Biochemist: What is the target, and where is the site?

Structural biologist: It is a bacterial UspA domain-containing protein, possibly just one domain of it. The site spans a helix, a neighbouring strand and an acidic patch on another helix. All structures and outcomes here are computed, and none comes from an assay.

Biochemist: The target sequence is: MDENKILLPYNFTDMDKKALEFICRTYVNHDDVSVTVFHAYSPVPDIDVSKSSVMEKMSSNLHYLRRQVIDQESRMIEIKQYLLSEGFKDSRVNYLYLPKKKDIAREIIQLARDERYHTIVLSRSGTVTSFFIPSVFNKVVTTLKNVTITIIT

The starting binder, a nanobody, is: QVQLQESGGGLVQAGGSLRLSCTASGRTFSELSMGWFRQAPGKDREFVAAISRNGDSTDNAGSVKGRFTISRDNAKNTVYLQMNSLKPEDTAVYYCAATYGVLLNTPLSYLYWGQGTQVTVSS

Predicted starting complex, target first:
């Protein structure tokens, strides 16, 4: 089984695409490397809409939101297909599509422990003044042991 | 990490029934949607049936609709495929698979796979 499991948190930014291209250039020819692309999606509220015309209009809005979750997962499949087209074998690429919880850094840490990821690739995202990556980076680095962290700037 | 183990495959005559089981290790079974896929020799792996993580939604491939029923028992960490009115064209290796996603009818969305169980339907 592969000894080097890479986790790439992915939020559909241009920097995330750059990180994906880095993974392809660096690891495609390494048979012992697998890649999981991770996205946390915004969950849709679970509301019972069976009783009224007002609830029927809410039902249309809920169907639209549920459709967006489905459509966004299709984008994760496109990323997997991209990695396959670049030469990764099917057994070496996966994606993880989970409902977002309160703290993305804690989710990354928990995944790295539970699924035994050895490398986390983080990209800088947002504007020049964004601090999202520093706060996730700090929590990941101070909490995880024996994990390689690669930052794409 | 989730491991999946299928059981219940075997040889059955056409028109007969078989129930496949898939047991999952781990405490996250209730967060996983489950699917069954099958692969006949020389063919691509194809979707058979899927069930959402809370069991409120199921989907079946058209070729098995009305004949196969997927169900789950979260207390036993087990998903089932009840196969009725079996036909020789149902002969394949059947794979259990699991995902956290909501696109359940493509093998591309599944993270965890069992090793498969053979189902053979004789005429």
């Amino acid at each position: 089984m592969d000894e080097n499991k890479i986790l790439l948190p992915y939020n559909f930014t241009d920097m995330d695409k750059k990180a994906l291209e880095f993974i392809c250039r660096t690891y495609v020819n390494h048979d012992d490397v697998s890649v999981t692309v991770f996205h946390a999606y915004s969950p849709v509220p679970d509301i019972d809409v069976s009783k009224s015309s007002v609830m029927e209009k809410m039902s249309s809005n809920l169907h639209y939101l549920r459709r967006q979750v489905i459509d966004q997962e299709s984008r994760m499949i496109e990323i997997k297909q991209y990695l396959l087209s670049e030469g990764f074998k099917d057994s070496r690429v996966n994606y993880l599509y989970l409902p977002k919880k309160k703290d993305i850094a804690r989710e990354i840490i928990q995944l790295a422990r539970d699924e035994r990821y050895h490398t986390i690739v983080l990209s800088r995202s947002g504007t020049v003044t964004s601090f999202f990556i520093p706060s996730v980076f700090n929590k990941v680095v101070t909490t995880l042991k024996n994990v390689t962290i690669t930052i794409i700037t | 990490q989730v491991q999946l183990q299928e059981s219940g495959g075997g040889l059955v005559q056409a028109g007969g029934s078989l129930r496949l089981s898939c047991t999952a290790s781990g405490r996250t079974f209730s967060e996983l949607s489950m699917g069954w896929f099958r692969q006949a020799p020389g063919k691509d792996r194809e979707f058979v049936a899927a069930i959402s993580r809370n069991g409120d939604s199921t989907d079946n491939a058209g070729s098995v609709k009305g004949r196969f029923t997927i169900s789950r028992d979260n207390a036993k960490n087990t998903v089932y495929l009840q196969m009725n009115s079996l036909k020789p064209e149902d002969t394949a290796v059947y794979y259990c698979a699991a995902t956290y996603g909501v696109l359940l009818n493509t093998p591309l969305s599944y993270l965890y796979w069992g090793q498969g169980t053979q189902v053979t339907v004789s005429s």

Numbering runs sequentially along each chain, not by an antibody scheme. How does the binder sit?

Structural biologist: Mostly through its CDR3 loop, which lies against the target's Glu73 to Gln81 helix and Asn94 to Leu98 strand. Each design modifies the parent sequence, meaning the best one so far.

Biochemist: Take Arg53Leu in CDR2 with Tyr110Gln in CDR3. The old residues graze the target's Tyr41 and Asn94, respectively. Which is predicted to bind more tightly, variant or parent?

Structural biologist: The parent, by far. The variant has no reliable pose. Such light contacts don't explain the loss, and neither substitution can be blamed alone.

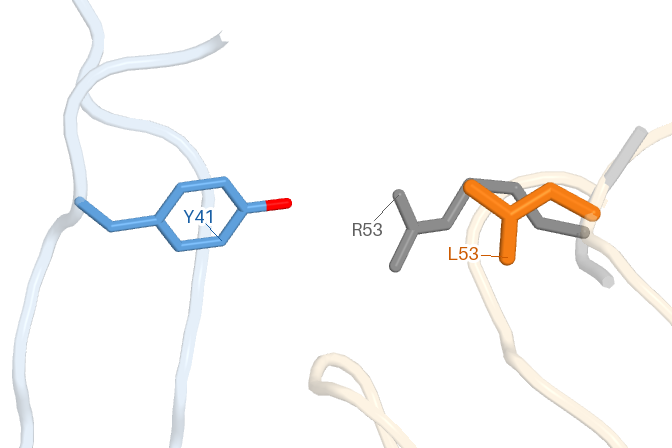
Arg53Leu near target Tyr41, overlaid on the parent's pose, with the old side chain gray, the new one orange and target residues blue. The close-ups each come from a single predicted structure, whose polar contacts are dashed; the text counts only contacts that most of the models share.

Biochemist: Tyr110Glu replaces that same tyrosine beside Asn94. True or false: it should outperform the parent.

Structural biologist: False. It is predicted to do far worse, with no dependable placement. Perhaps the ring supports the loop's own shape.

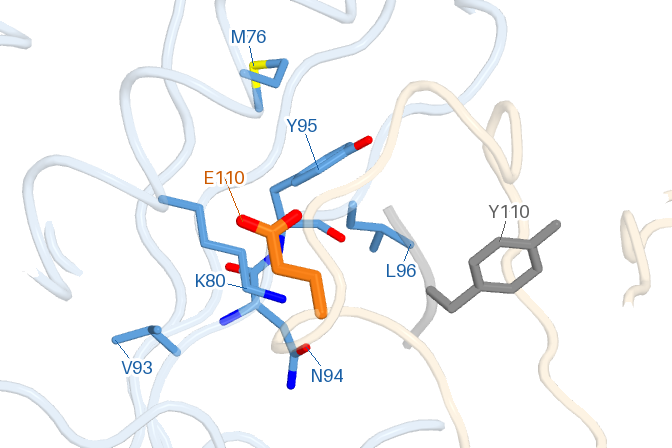
Tyr110Glu overlaid on the parent's pose, near target Lys80, Asn94 and Tyr95.

Biochemist: The binder's Leu103 rests on the target's Ile70, Glu73 and Ser74, with a backbone hydrogen bond to Glu73. Its Tyr112 hydrogen-bonds to Glu115. Would Leu103Arg with Tyr112Asn make binding worse or better?

Structural biologist: Much worse, by prediction, and the pose is uncertain. Arginine may suit that partly greasy surface poorly, or asparagine may fall short of Glu115.

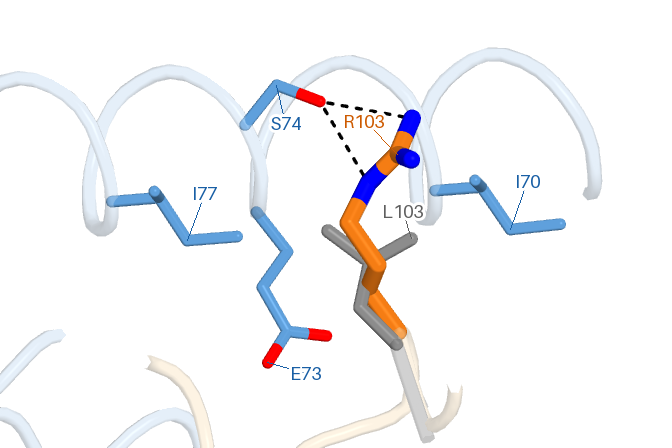
Leu103Arg with target Ile70, Glu73, Ser74 and Ile77.

Biochemist: What happens with Tyr110Gly, which removes the side chain that brushes Asn94?

Structural biologist: Predicted binding deteriorates sharply, and no convincing complex emerges. As glutamate also fares badly, the likely problem is losing the tyrosine itself.

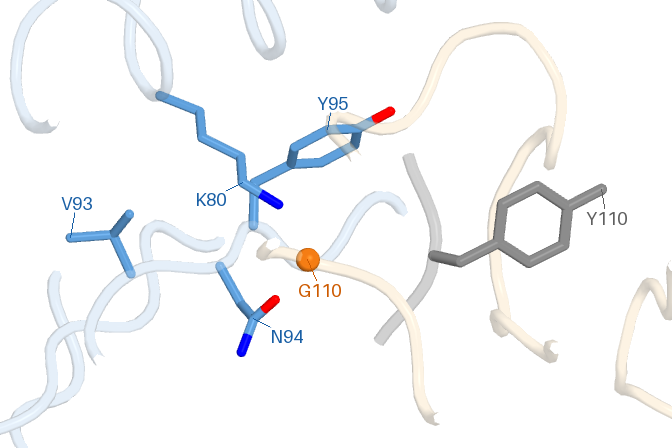
Tyr110Gly overlaid on the parent's pose, near target Lys80, Asn94 and Tyr95.

Biochemist: The binder's Val102 touches the target's Ile70 and hydrogen-bonds to Glu73 through its backbone, while Tyr112 bonds to Glu115. What is your verdict on Val102Pro with Tyr112Asp?

Structural biologist: A large predicted hindrance, leaving the pose unresolved. Proline has no backbone NH to offer Glu73, and aspartate could repel Glu115. Either might be responsible.

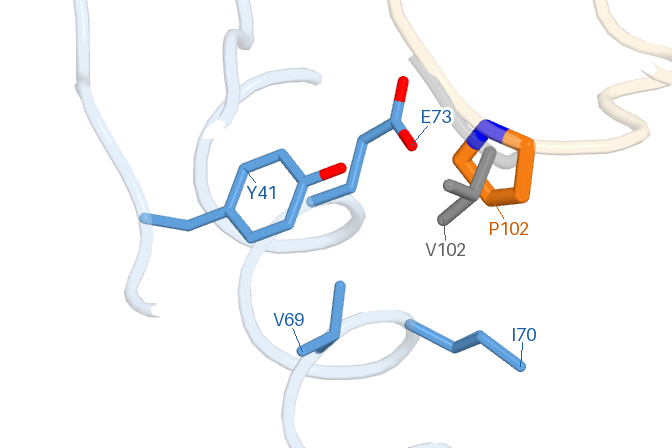
Val102Pro overlaid on the parent's pose, near target Tyr41, Ile70 and Glu73.

Biochemist: Suppose Leu103Val comes with Leu111Ala. The first leucine lies on the target's Ile70, Glu73 and Ser74, the second on Asn94. What happens to binding?

Structural biologist: It is predicted to increase, and this becomes the parent sequence. Val103 keeps the backbone bond and packs against Glu73 and Ile77, while Ala111 only skims Asn94 to Leu96. The binder's Glu31 gains a salt bridge to the target's Lys101, and Arg53 a hydrogen bond to Tyr41. However, its Asp56 nears the target's like-charged Asp46, and Tyr100 leaves Leu96. Smaller side chains may let the loop settle differently, but the credit belongs to the pair.

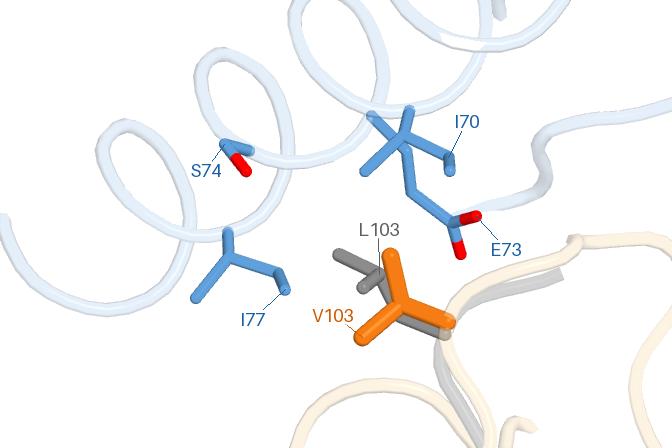
Leu103Val with target Ile70, Glu73, Ser74 and Ile77.

Biochemist: The binder's Leu108 packs against the target's Ile77, Lys80 and Gln81, with a backbone bond to Lys80. Tyr112 now touches Leu96 as well as bonding to Glu115. Does Leu108Ile with Tyr112Leu bind more tightly, or does the parent?

Structural biologist: The predictions strongly favor the parent, and cannot place the variant reliably. Leucine at 112 cannot make the side-chain hydrogen bond, and isoleucine's earlier branching may fit the helix poorly.

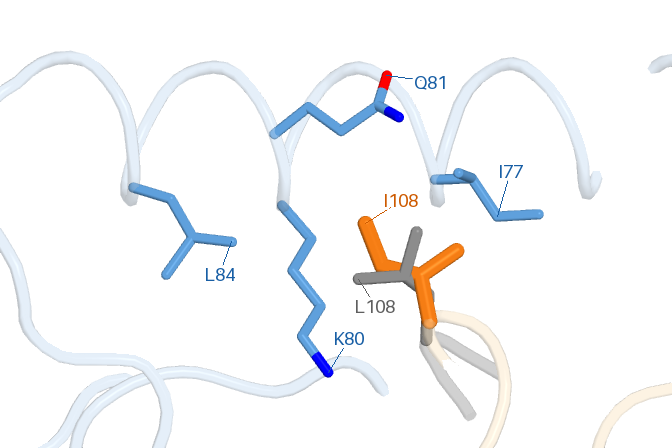
Leu108Ile with target Ile77, Lys80, Gln81 and Leu84.

Biochemist: The binder's Tyr100 rests on the target's Leu98. True or false: Tyr100Val should beat the parent.

Structural biologist: False. It falls far behind in the prediction, without a trustworthy pose. Valine is probably too short to cover the strand as a ring does.

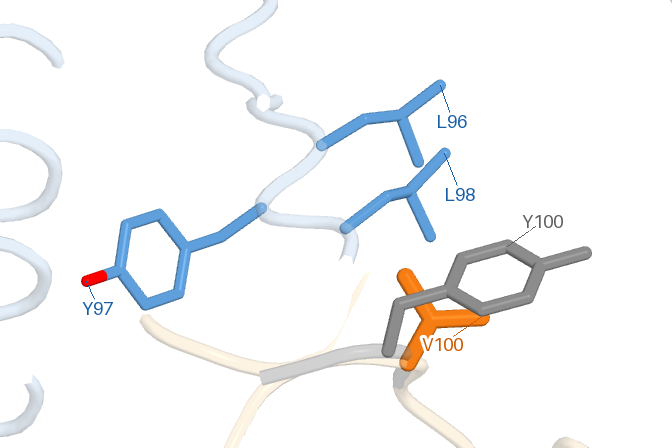
Tyr100Val with target Leu96, Tyr97 and Leu98.

Biochemist: Would Tyr100Phe, at that same Leu98 contact, be worse or better?

Structural biologist: Worse in the prediction, though less drastically. Phe100 covers both Leu96 and Leu98, but the binder's Gly101 loses its backbone hydrogen bond to the target's Tyr97. That loss may outweigh the added packing.

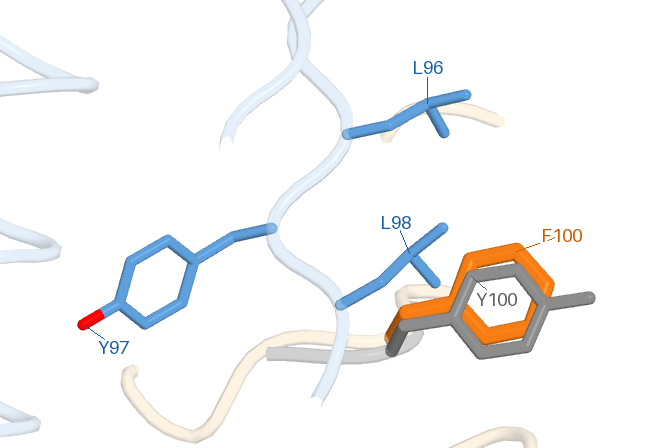
Tyr100Phe with target Leu96, Tyr97 and Leu98.

Biochemist: What happens when Tyr100Phe accompanies Leu108Pro? The old residues touch the target's Leu98 and its Ile77, Lys80 and Gln81, respectively.

Structural biologist: Modelled binding deteriorates greatly, and no clear pose remains. This is worse than Phe100 alone, which implicates proline. It probably distorts the backbone and sacrifices helix packing.

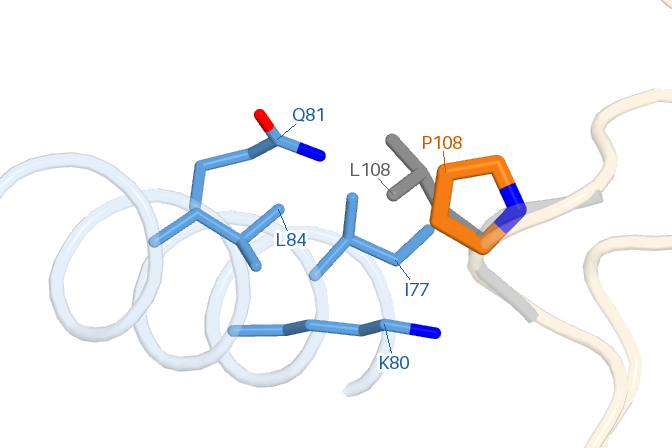
Leu108Pro with target Ile77, Lys80, Gln81 and Leu84.

Biochemist: The binder's Gly101 pairs backbone to backbone with the target's Tyr97. Is Gly101Asn a help, a hindrance or neither?

Structural biologist: A predicted help, and it is carried forward. Asn101 hydrogen-bonds to the backbone of Tyr95 and Tyr97 and packs against Tyr95. The binder's Tyr100 regains Leu96, and Val102 meets Tyr41 and Tyr97. The Glu31 and Arg53 bonds disappear, as does the unfavorable Asp56 approach. An amide can both donate and accept hydrogen bonds, which likely suits the exposed strand backbone.

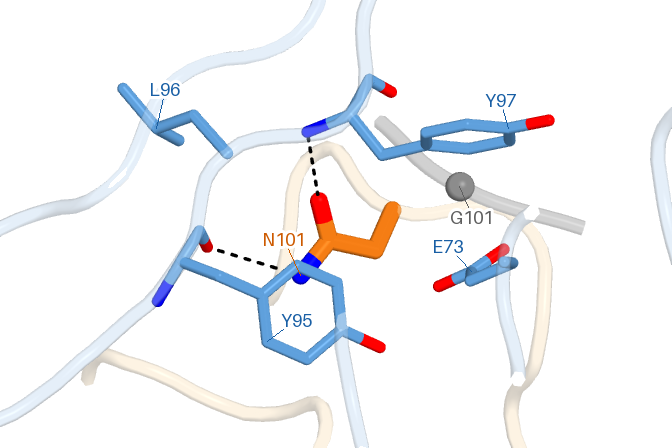
Gly101Asn with target Glu73, Tyr95, Leu96 and Tyr97.

Biochemist: Suppose we introduce Ser109Tyr with Tyr110Ile. The serine lies against the target's Tyr95, and the tyrosine grazes Lys80 and Asn94. What follows?

Structural biologist: Predicted binding decreases steeply, with no credible pose. A ring at 109 may be too bulky, though losing Tyr110 could be enough.

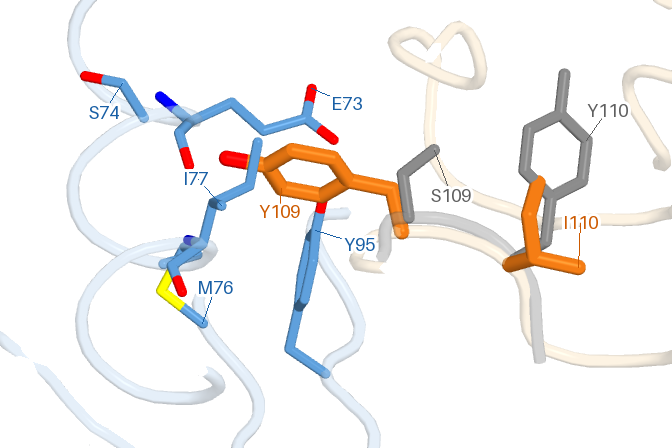
Ser109Tyr and Tyr110Ile overlaid on the parent's pose, near target Glu73, Ile77 and Tyr95.

Biochemist: With Asn101 present, Tyr100 covers the target's Leu96 and Leu98. Which should bind more tightly, Tyr100Phe or this parent?

Structural biologist: The parent, by a wide predicted margin. The variant has no settled pose. Only a hydroxyl is removed, and the contacts don't explain so large an effect.

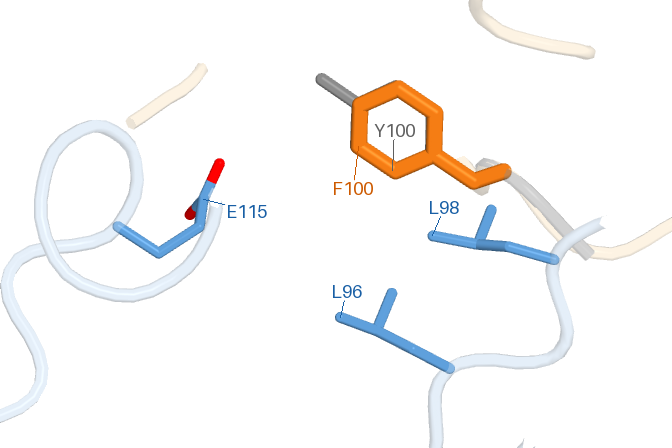
Tyr100Phe overlaid on the parent's pose, near target Leu96, Leu98 and Glu115.

Biochemist: The binder's Val102 sits against the target's Tyr41 and Tyr97, its backbone bonded to Glu73. True or false: Val102Lys should outperform the parent.

Structural biologist: False. It is predicted to be far weaker and cannot be placed with confidence. Despite the nearby glutamate, a long, charged side chain probably fits these rings less well than compact valine.

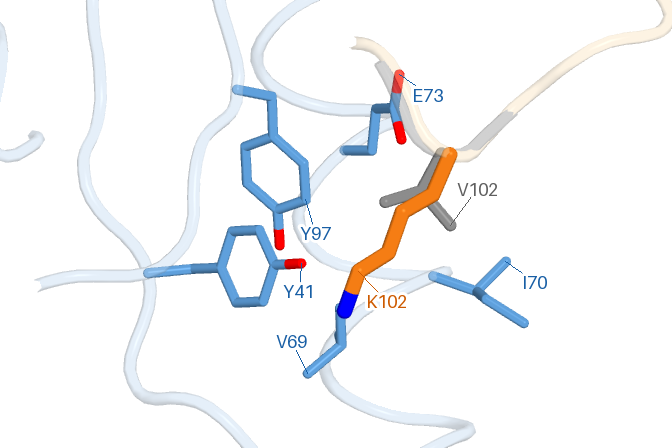
Val102Lys overlaid on the parent's pose, near target Tyr41, Glu73 and Tyr97.

Biochemist: Would Tyr100Phe with Ala111Ile be worse or better? The tyrosine covers the target's Leu96 and Leu98, and the alanine now packs against Asn94.

Structural biologist: Better, by prediction, so both are kept. Phe100 holds both leucines, while Ile111 reaches Leu96 as well as Asn94. Since Phe100 alone does badly in this parent, Ile111 appears to make the difference, perhaps by extending the hydrophobic patch. Ile111 is not assessed alone, so phenylalanine may offer no advantage over tyrosine.

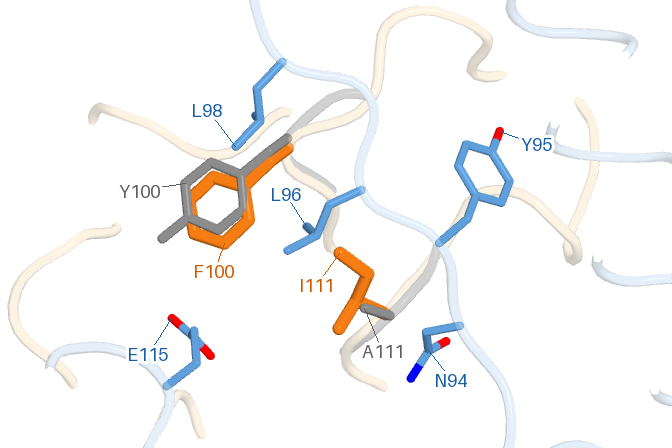
Tyr100Phe and Ala111Ile with target Asn94, Tyr95, Leu96, Leu98 and Glu115.

Biochemist: Which design is best overall?

Structural biologist: That one, with Tyr100Phe, Gly101Asn, Leu103Val and Leu111Ile relative to the start. It is predicted to bind far better than the starting nanobody, with a confidently modelled interface.

Its sequence is: QVQLQESGGGLVQAGGSLRLSCTASGRTFSELSMGWFRQAPGKDREFVAAISRNGDSTDNAGSVKGRFTISRDNAKNTVYLQMNSLKPEDTAVYYCAATFNVVLNTPLSYIYWGQGTQVTVSS

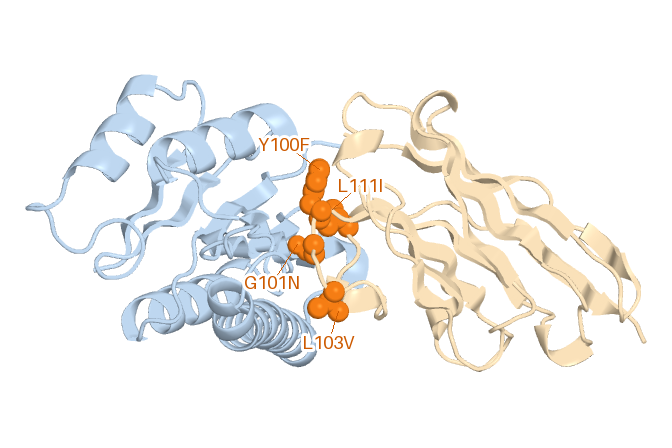
The final complex, with the target pale blue, the binder pale orange and side chains that differ from the start as orange spheres.

Biochemist: So what does this target want from a binder?

Structural biologist: The predictions favor a CDR3 that grips strand and helix together. Along the strand, they favor an aromatic ring at binder position 100 over Leu96 and Leu98, asparagine at 101 bonding to the backbone, and isoleucine at 111 against Asn94 and Leu96. Along the helix, they favor compact valines at 102 and 103, with backbones bonded to Glu73, and leucine at 108 on Ile77, Lys80 and Gln81.

They also favor keeping the binder's small Ser109, its Tyr110 despite slight contact, and its Tyr112 bonded to Glu115. They disfavor valine at 100, phenylalanine there without Ile111, lysine at 102 and proline at 108. Proline at 102, arginine at 103 and replacements of Tyr112 also look risky, though they appear only in paired substitutions.